Designing a minibinder against the RNA helicase CshA

The binder covers a surface of CshA, a DEAD-box RNA helicase from Actinomycetota, where several helices meet a loop and nonpolar side chains lie among charged ones. All structures and effects described here are model predictions, untested by experiment.

Target sequence: MSFKDLGVNAVLTKVLHTSGIEKPFPIQKATLPDAIAGKDILGRGQTGSGKTLAFGLALMTRLAGRTAASMRPLALVLSPTRELAMQISDVIAPLSRSVNLNSQVVAGGLSYSKQIQALKRGVPIVVATPGRLIDLIQKKHIKLDDIEITVLDEADQMADMGFLPDVKRILD

Starting binder, 82 residues: MSLEEIISELKKLRAEVEELLKEEPNEEDAEKVNYAMTKLVVYYAEFAEMKDELSEEDIEKFKEAQKKLAEKVNEYAEKYEQ

The two are predicted to dock like this:
């Protein structure tokens, strides 16, 4: 069973092929059809770093060819730390570029003004830590009205770090 | 990352997958191999951005490291299905 058979966008399957990847792993086979169809699996946050490719492929397949209005992203990936958010971005960025989508990391410890400028130009995909995202929401630099897809990465770590109230606020 | 660092990381990941291939596949180890699969995507993207500035020799070094890791990742995926 190929990535195409699982529903992955054709441009993305070419990216995988040029990267040397011939066949999906069982985790991709188990998760991609439901995730691409928009089922709850993508929103559960049952990902370690090894699952980022699976939700990245699903995310890009669902969003291929879309554009986002200023300050109104279409997808939100929540991660507990800046470092994990950047690791996710490393996977997301080449995938998004292949389907003409942009992404932006929103996390503490990174340039506040650059994040605001990027959001203002309109980015479909935001990879964020809860604290900085809440701050930008409160200051009206980002609006979640157009979010269609939410991914909770490392949800157990976010719970352990006490971020559940913040995550609940973001998802409300 | 420099090309030298990327190639070094690809070789390190290959060695790790080779060690995992010596054992019966399991879910914990499959996650480690999936991480290596993910890095193939990341490192190819980095290579592609610098490719026009690389010598033919450097391009071949990257492609060899990529191919060797990809072969082990694909081998693990095949064994895991069985």
């Amino acid at each position: 069973m190929s990535f195409k058979d699982l529903g992955v966008n054709a441009v993305l399957t070419k990216v995988l092929h040029t990267s040397g990847i011939e066949k999906p792993f069982p985790i991709q086979k188990a998760t991609l059809p439901d995730a691409i169809a928009g089922k709850d699996i993508l929103g559960r946050g049952q990902t370690g770093s090894g699952k980022t490719l699976a939700f990245g492929l699903a995310l890009m397949t669902r969003l291929a060819g879309r554009t986002a209005a200023s300050m109104r992203p279409l997808a939100l990936v929540l991660s507990p730390t800046r470092e994990l958010a950047m690791q996710i971005s490393d996977v997301i960025a080449p995938l998004s570029r292949s389907v003409n989508l942009n992404s932006q990391v929103v996390a503490g410890g990174l340039s506040y003004s650059k994040q605001i400028q990027a959001l203002k130009r309109g980015v479909p995909i935001v990879v964020a830590t809860p604290g900085r995202l809440i701050d930008l929401i409160q200051k009206k630099h980002i609006k979640l009205d157009d979010i269609e897809i939410t991914v909770l990465d490392e949800a157990d770590q976010m719970a352990d770090m006490g971020f559940l109230p913040d995550v609940k606020r973001i998802l409300d | 990352m420099s090309l030298e660092e990327i190639i070094s990381e690809l070789k390190k990941l290959r060695a790790e997958v080779e060690e995992l291939l010596k054992e019966e596949p399991n879910e914990e180890d499959a996650e480690k191999v999936n991480y290596a699969m993910t890095k193939l995507v990341v490192y190819y993207a980095e290579f592609a951005e610098m490719k026009d500035e690389l010598s033919e020799e450097d391009i071949e070094k990257f492609k060899e490291a990529q191919k060797k890791l990809a072969e082990k990742v694909n081998e693990y995926a095949e064994k895991y299905e069985q």

The binder makes contact through its second and third helices. Each candidate carries a few changes to the binder and is compared with the working design, the best so far.

What does L40S+V41A do to the starting design? It is expected to make little difference, and is not kept. Serine gives up leucine's contact with the target's I21, while position 41 only grazes the target before and after. Binder Q66 also loses its backbone hydrogen bonds, at no evident net cost.

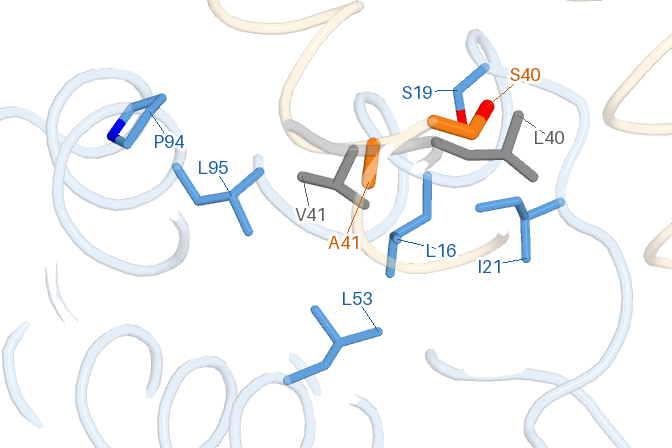
L40S+V41A near target L16, S19, I21 and L95, with old side chains gray, new ones orange and target residues blue. In every panel, a dashed line is a polar contact in that particular model; the description keeps to bonds found in a majority of the models.

How does Y44F+E49N fare? The pair is expected to help and becomes the working design. Phenylalanine keeps tyrosine's contacts with target T18 and S19 and adds V15, whose nonpolar side chain may suit a ring without a hydroxyl. N49 gives up the salt bridge to target R97, so that bridge appears dispensable.

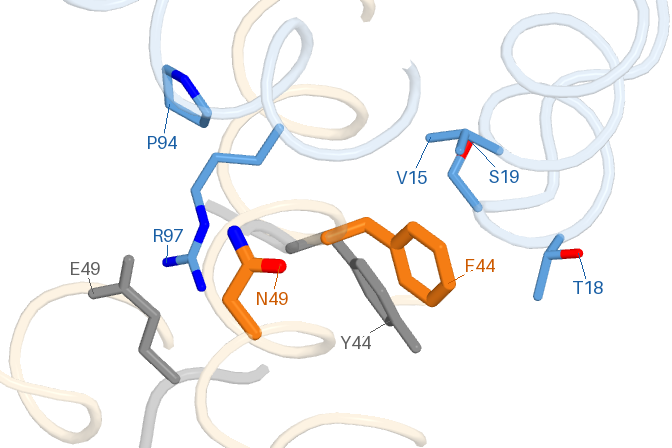
Y44F+E49N with target V15, T18, S19, P94 and R97.

What follows from N49H+A77V? This is expected to help, and both changes carry forward. Where asparagine hardly reached the target, histidine hydrogen-bonds to the P94 backbone and rests against R97, a plausible source of the gain. Valine, like alanine before it, touches target F25.

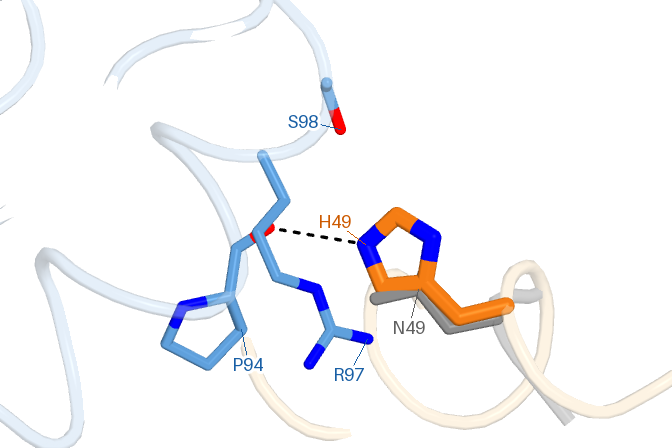
N49H with target P94, R97 and S98.

What about A30Q+N34D? It is expected to hurt badly. Position 30 still meets target F25, but aspartate loses asparagine's hydrogen bond to Q28, and binder H49 loses its backbone bond. A charge where a neutral amide sat may be unwelcome, though the two changes cannot be separated.

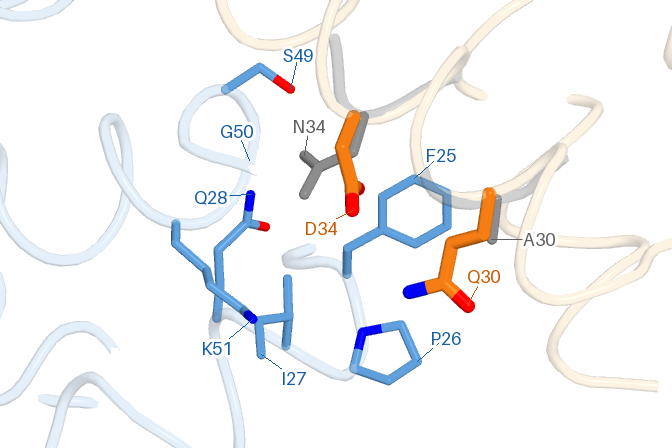
A30Q+N34D with target F25, Q28 and G50.

Does M37Q+L40V+V42A alter the picture? The expected effect is negligible, so the working design stays. Q37 retains methionine's contacts with target I21, F25 and L53 and adds hydrogen bonds to Q28 and the K23 backbone. V40 still touches I21, while A42 keeps V91 and loses P94. The new bonds may merely repay the cost of taking an amide out of water.

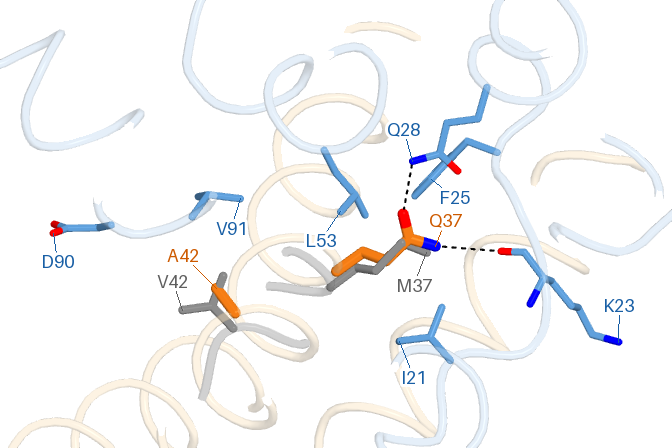
M37Q+V42A with target I21, K23, F25, Q28, L53 and V91.

Where does N34M+N74E lead? It is expected neither to help nor to hurt, and is set aside. Methionine trades the hydrogen bond to target Q28 for contact with I27. E74 shifts its backbone bonding from target G20 and E22 to E22 and K23. In this company, the Q28 bond seems replaceable.

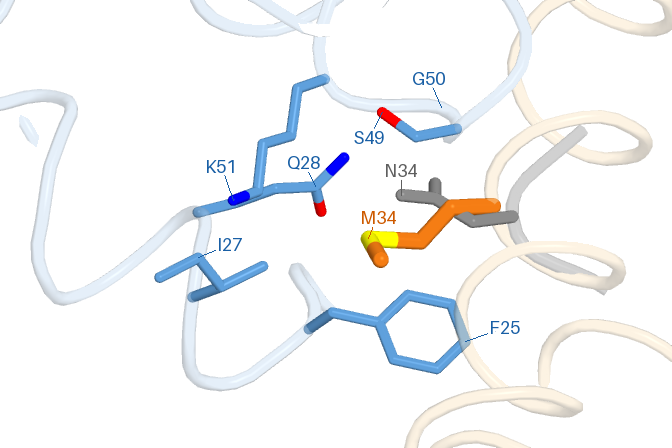
N34M with target F25, I27, Q28 and G50.

What comes of V42M+V77S+E81T? Little change is expected, and none of these is adopted. M42 touches target D90 and V91 instead of V91 and P94, and S77 stays against F25. T81 exchanges a salt bridge to K29 for contact with P26, suggesting that this bridge is not essential.

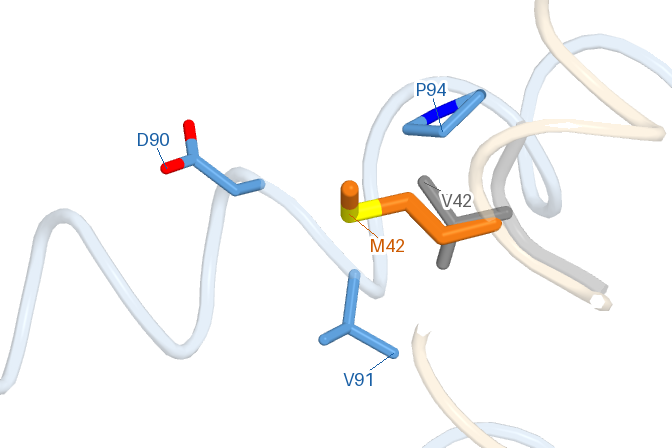
V42M with target D90, V91 and P94.

What is the effect of E31S+A70K? The candidate is expected to hurt considerably. Position 31 has no lasting target contact in either form. K70 remains against target G20 and gains a salt bridge to E22, but binder V41, V42 and F44 lose contacts with L16, P94 and V15, respectively. A long side chain facing G20 may disturb how the helices sit.

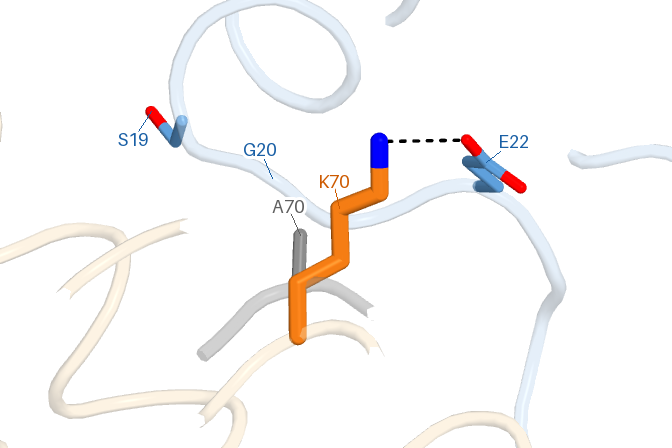
A70K with target S19, G20 and E22.

How does N34S+V41L compare? It is expected to hurt. Serine replaces the bond to target Q28 with one to the G50 backbone. Leucine keeps valine's contacts with L16 and L95 and adds V15, I21 and L53. Crowding is possible, but the contacts do not clearly explain the decline.

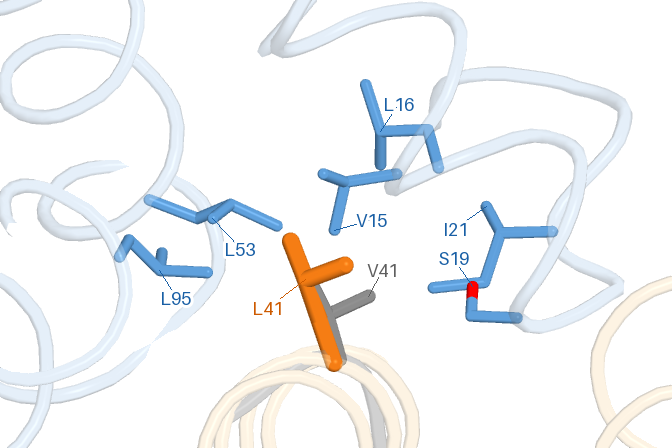
V41L with target V15, L16, I21, L53 and L95.

What happens with E31L+F44A+A45E? A large setback is expected. L31 only brushes the target, while removing the ring at 44 gives up target V15 and T18. E45 brings a charge against V15 and P94, where alanine touched P94, and binder V41 loses L16 and L95. Together these probably spoil a nonpolar patch.

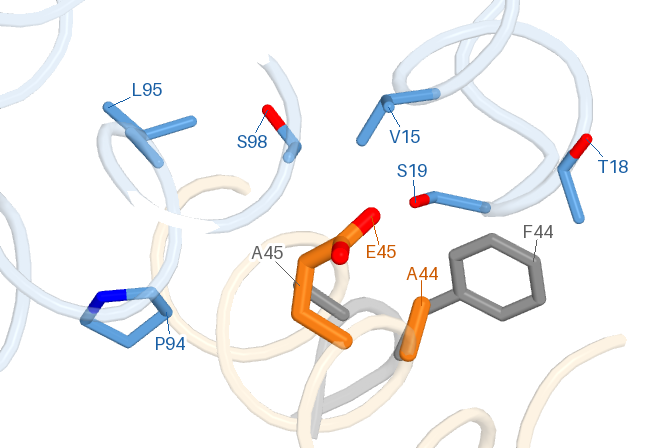
F44A+A45E with target V15, T18, S19 and P94.

And V42E+A70Y+Y80F? This is expected to hurt severely. Glutamate loses valine's hold on target V91 and P94 and lies near the acidic D90. Y70 puts a bulky ring against G20, while F80 preserves tyrosine's contacts with F25 and P26. Charge repulsion at 42 and crowding at 70 are both plausible causes.

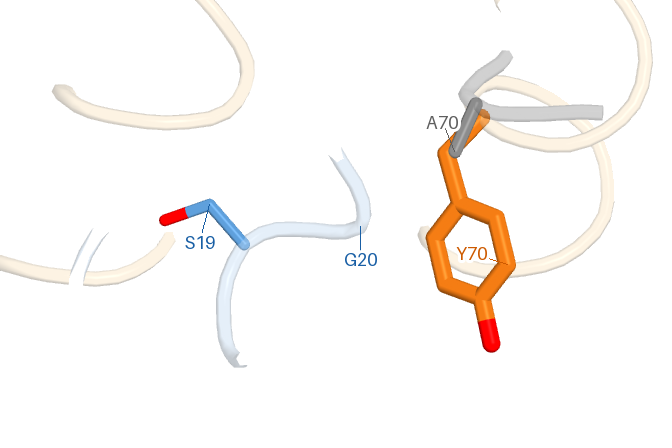
A70Y with target S19 and G20.

What does E31Y+E46R offer? It is expected to leave things about level, and is not retained. Position 31 goes from no steady contact to skimming target T47, and arginine touches P94 just as glutamate did. Both positions seem peripheral.

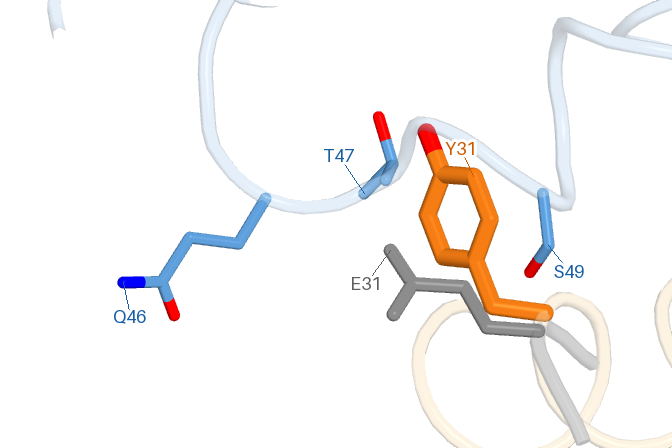
E31Y with target Q46, T47 and S49.

How does the binder respond to F44P+H49E+A70G? The combination is expected to hurt greatly. Proline keeps target V15 but loses T18 and S19. E49 restores the R97 salt bridge at the expense of the P94 backbone bond, and glycine largely loses contact with G20. Proline and glycine also tend to destabilize helices, which may add to the damage.

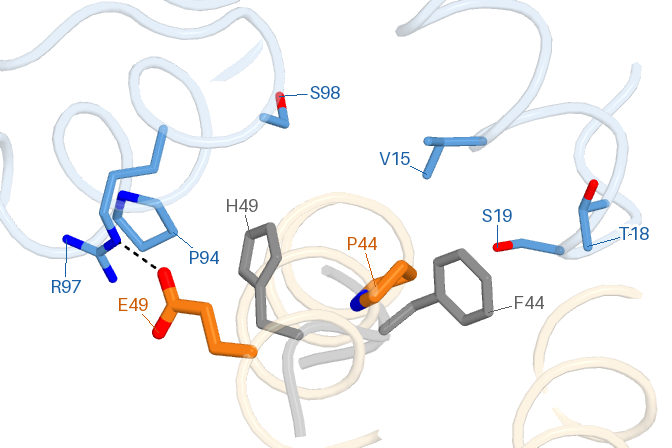
F44P+H49E with target V15, T18, S19, P94 and R97.

What does V33A+V42A+V77L bring? It is expected to help, making this the new working design. A33 still touches target F25, and L77 extends from F25 to K23. A42 withdraws from V91 and P94, while binder A45 gains L95 and H49 gains close contact with P94 and S98. Smaller side chains may let the second helix settle differently, though no single change can take the credit.

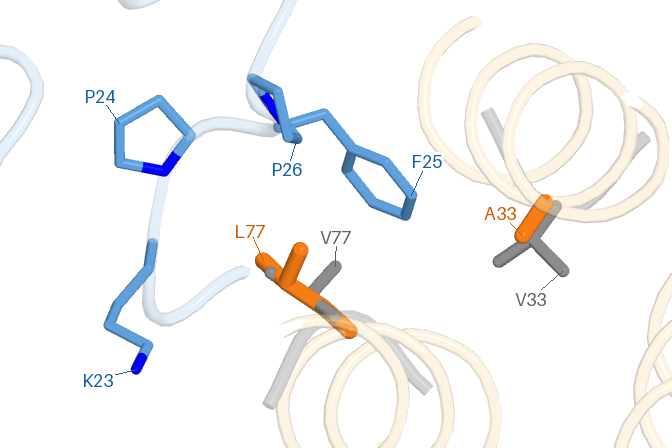
V33A+V77L with target K23, P24, F25 and P26.

What is the result of N34D+L77Y? The pair is expected to hurt. Tyrosine spreads beyond target K23 and F25 to P24 and P26, hydrogen-bonding to the P24 backbone and to K29. Aspartate keeps the Q28 bond this time but loses the one to the G50 backbone, perhaps because it lacks asparagine's amide donor. As with the earlier N34D candidate, binder E78 ends up near the like-charged target E22.

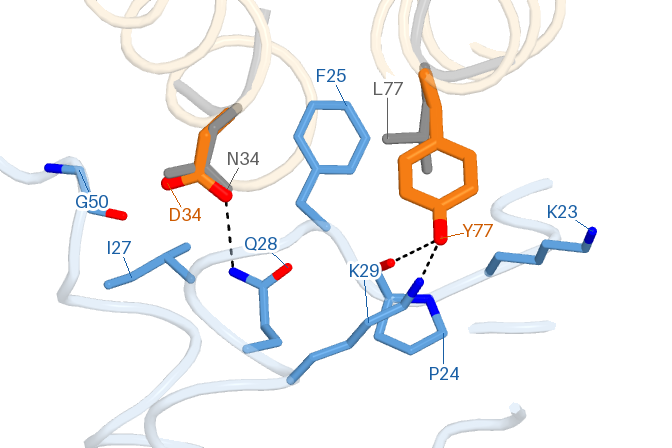
N34D+L77Y with target K23, P24, F25, Q28, K29 and G50.

Where does F44Q+A70N leave the design? It is expected to hurt markedly. Glutamine keeps target T18 and S19 but loses V15. N70 adds a hydrogen bond to the G20 backbone, yet binder Q66 and N74 lose theirs to S19 and E22. The missing ring, a poorer fit at 70, or both could be responsible.

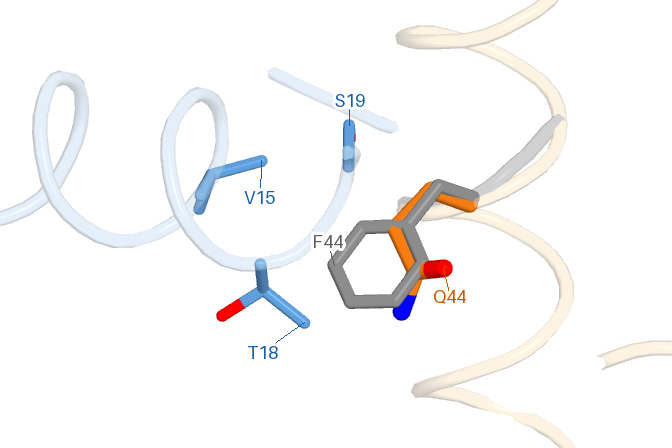
F44Q with target V15, T18 and S19.

What about A30K+Q66E? This candidate is expected to hurt. Position 30 only skims target F25 either way. E66 stays against S19 but loses glutamine's bonds to the T18 and S19 backbone, as a carboxylate cannot donate to carbonyl oxygens. Those bonds vanished harmlessly with L40S+V41A, so the new charges may matter too.

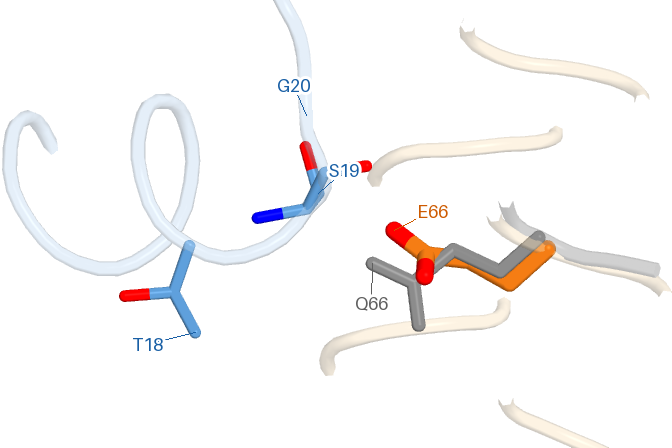
Q66E with target T18, S19 and G20.

How does A33F+A42L turn out? It is expected to hurt substantially. F33 touches target F25 as alanine did, and L42 gains firm contact with V91, P94 and L95. However, binder N34 loses F25 and its bonds to Q28 and G50. Since methionine was tolerated at 42, size there is unlikely to be the whole explanation, and the ring at 33 may displace its neighbor.

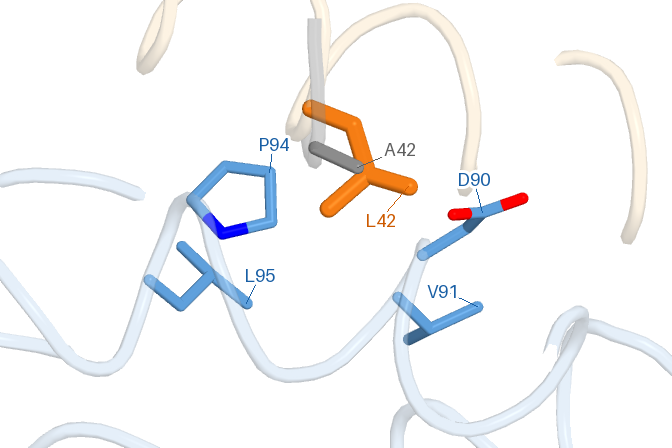
A42L with target D90, V91, P94 and L95.

The best design overall is the one reached with V33A+V42A+V77L. It differs from the start by V33A+V42A+Y44F+E49H+A77L, has a confidently predicted interface, and is expected to be a large improvement.

Final binder: MSLEEIISELKKLRAEVEELLKEEPNEEDAEKANYAMTKLVAYFAEFAHMKDELSEEDIEKFKEAQKKLAEKVNEYLEKYEQ

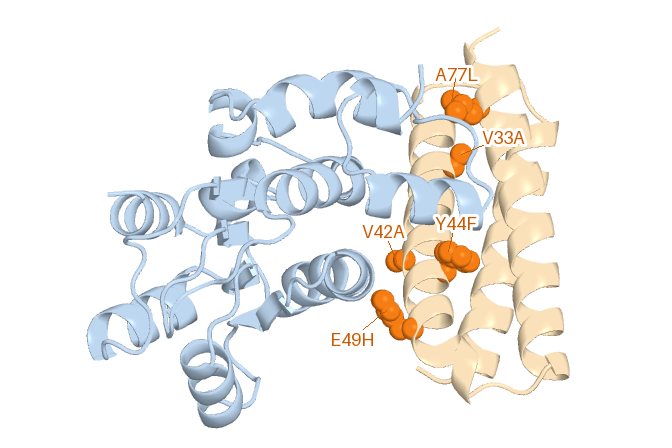
The final complex, with the target pale blue, the binder pale orange and side chains that differ from the start as orange spheres.

For this target, the predictions favor a mostly nonpolar face on the binder's second helix. F44 covers target V15, T18 and S19, V41 and A45 meet L16, P94 and L95, and M37, T38 and L40 cover I21, F25, L53 and V91. Around target F25, they favor a small residue at binder position 33, valine at 73 and leucine at 77. Alanine is the preferred choice at 42, and at 70 against target G20.

Among polar contacts, they favor neutral side chains able to bond to the target's backbone: N34 to G50, H49 to P94, Q66 to T18 and S19, and N74 to G20 and E22. Additional salt bridges or contacts are no guarantee of improvement.

The predictions argue against acidic residues at binder positions 34, 42, 45 and 66, a bulky ring at 33, removal of the ring at 44, and replacement of A70. Because every candidate combines changes, these preferences are inferences, best supported where the pattern recurs, at 34, 44 and 70.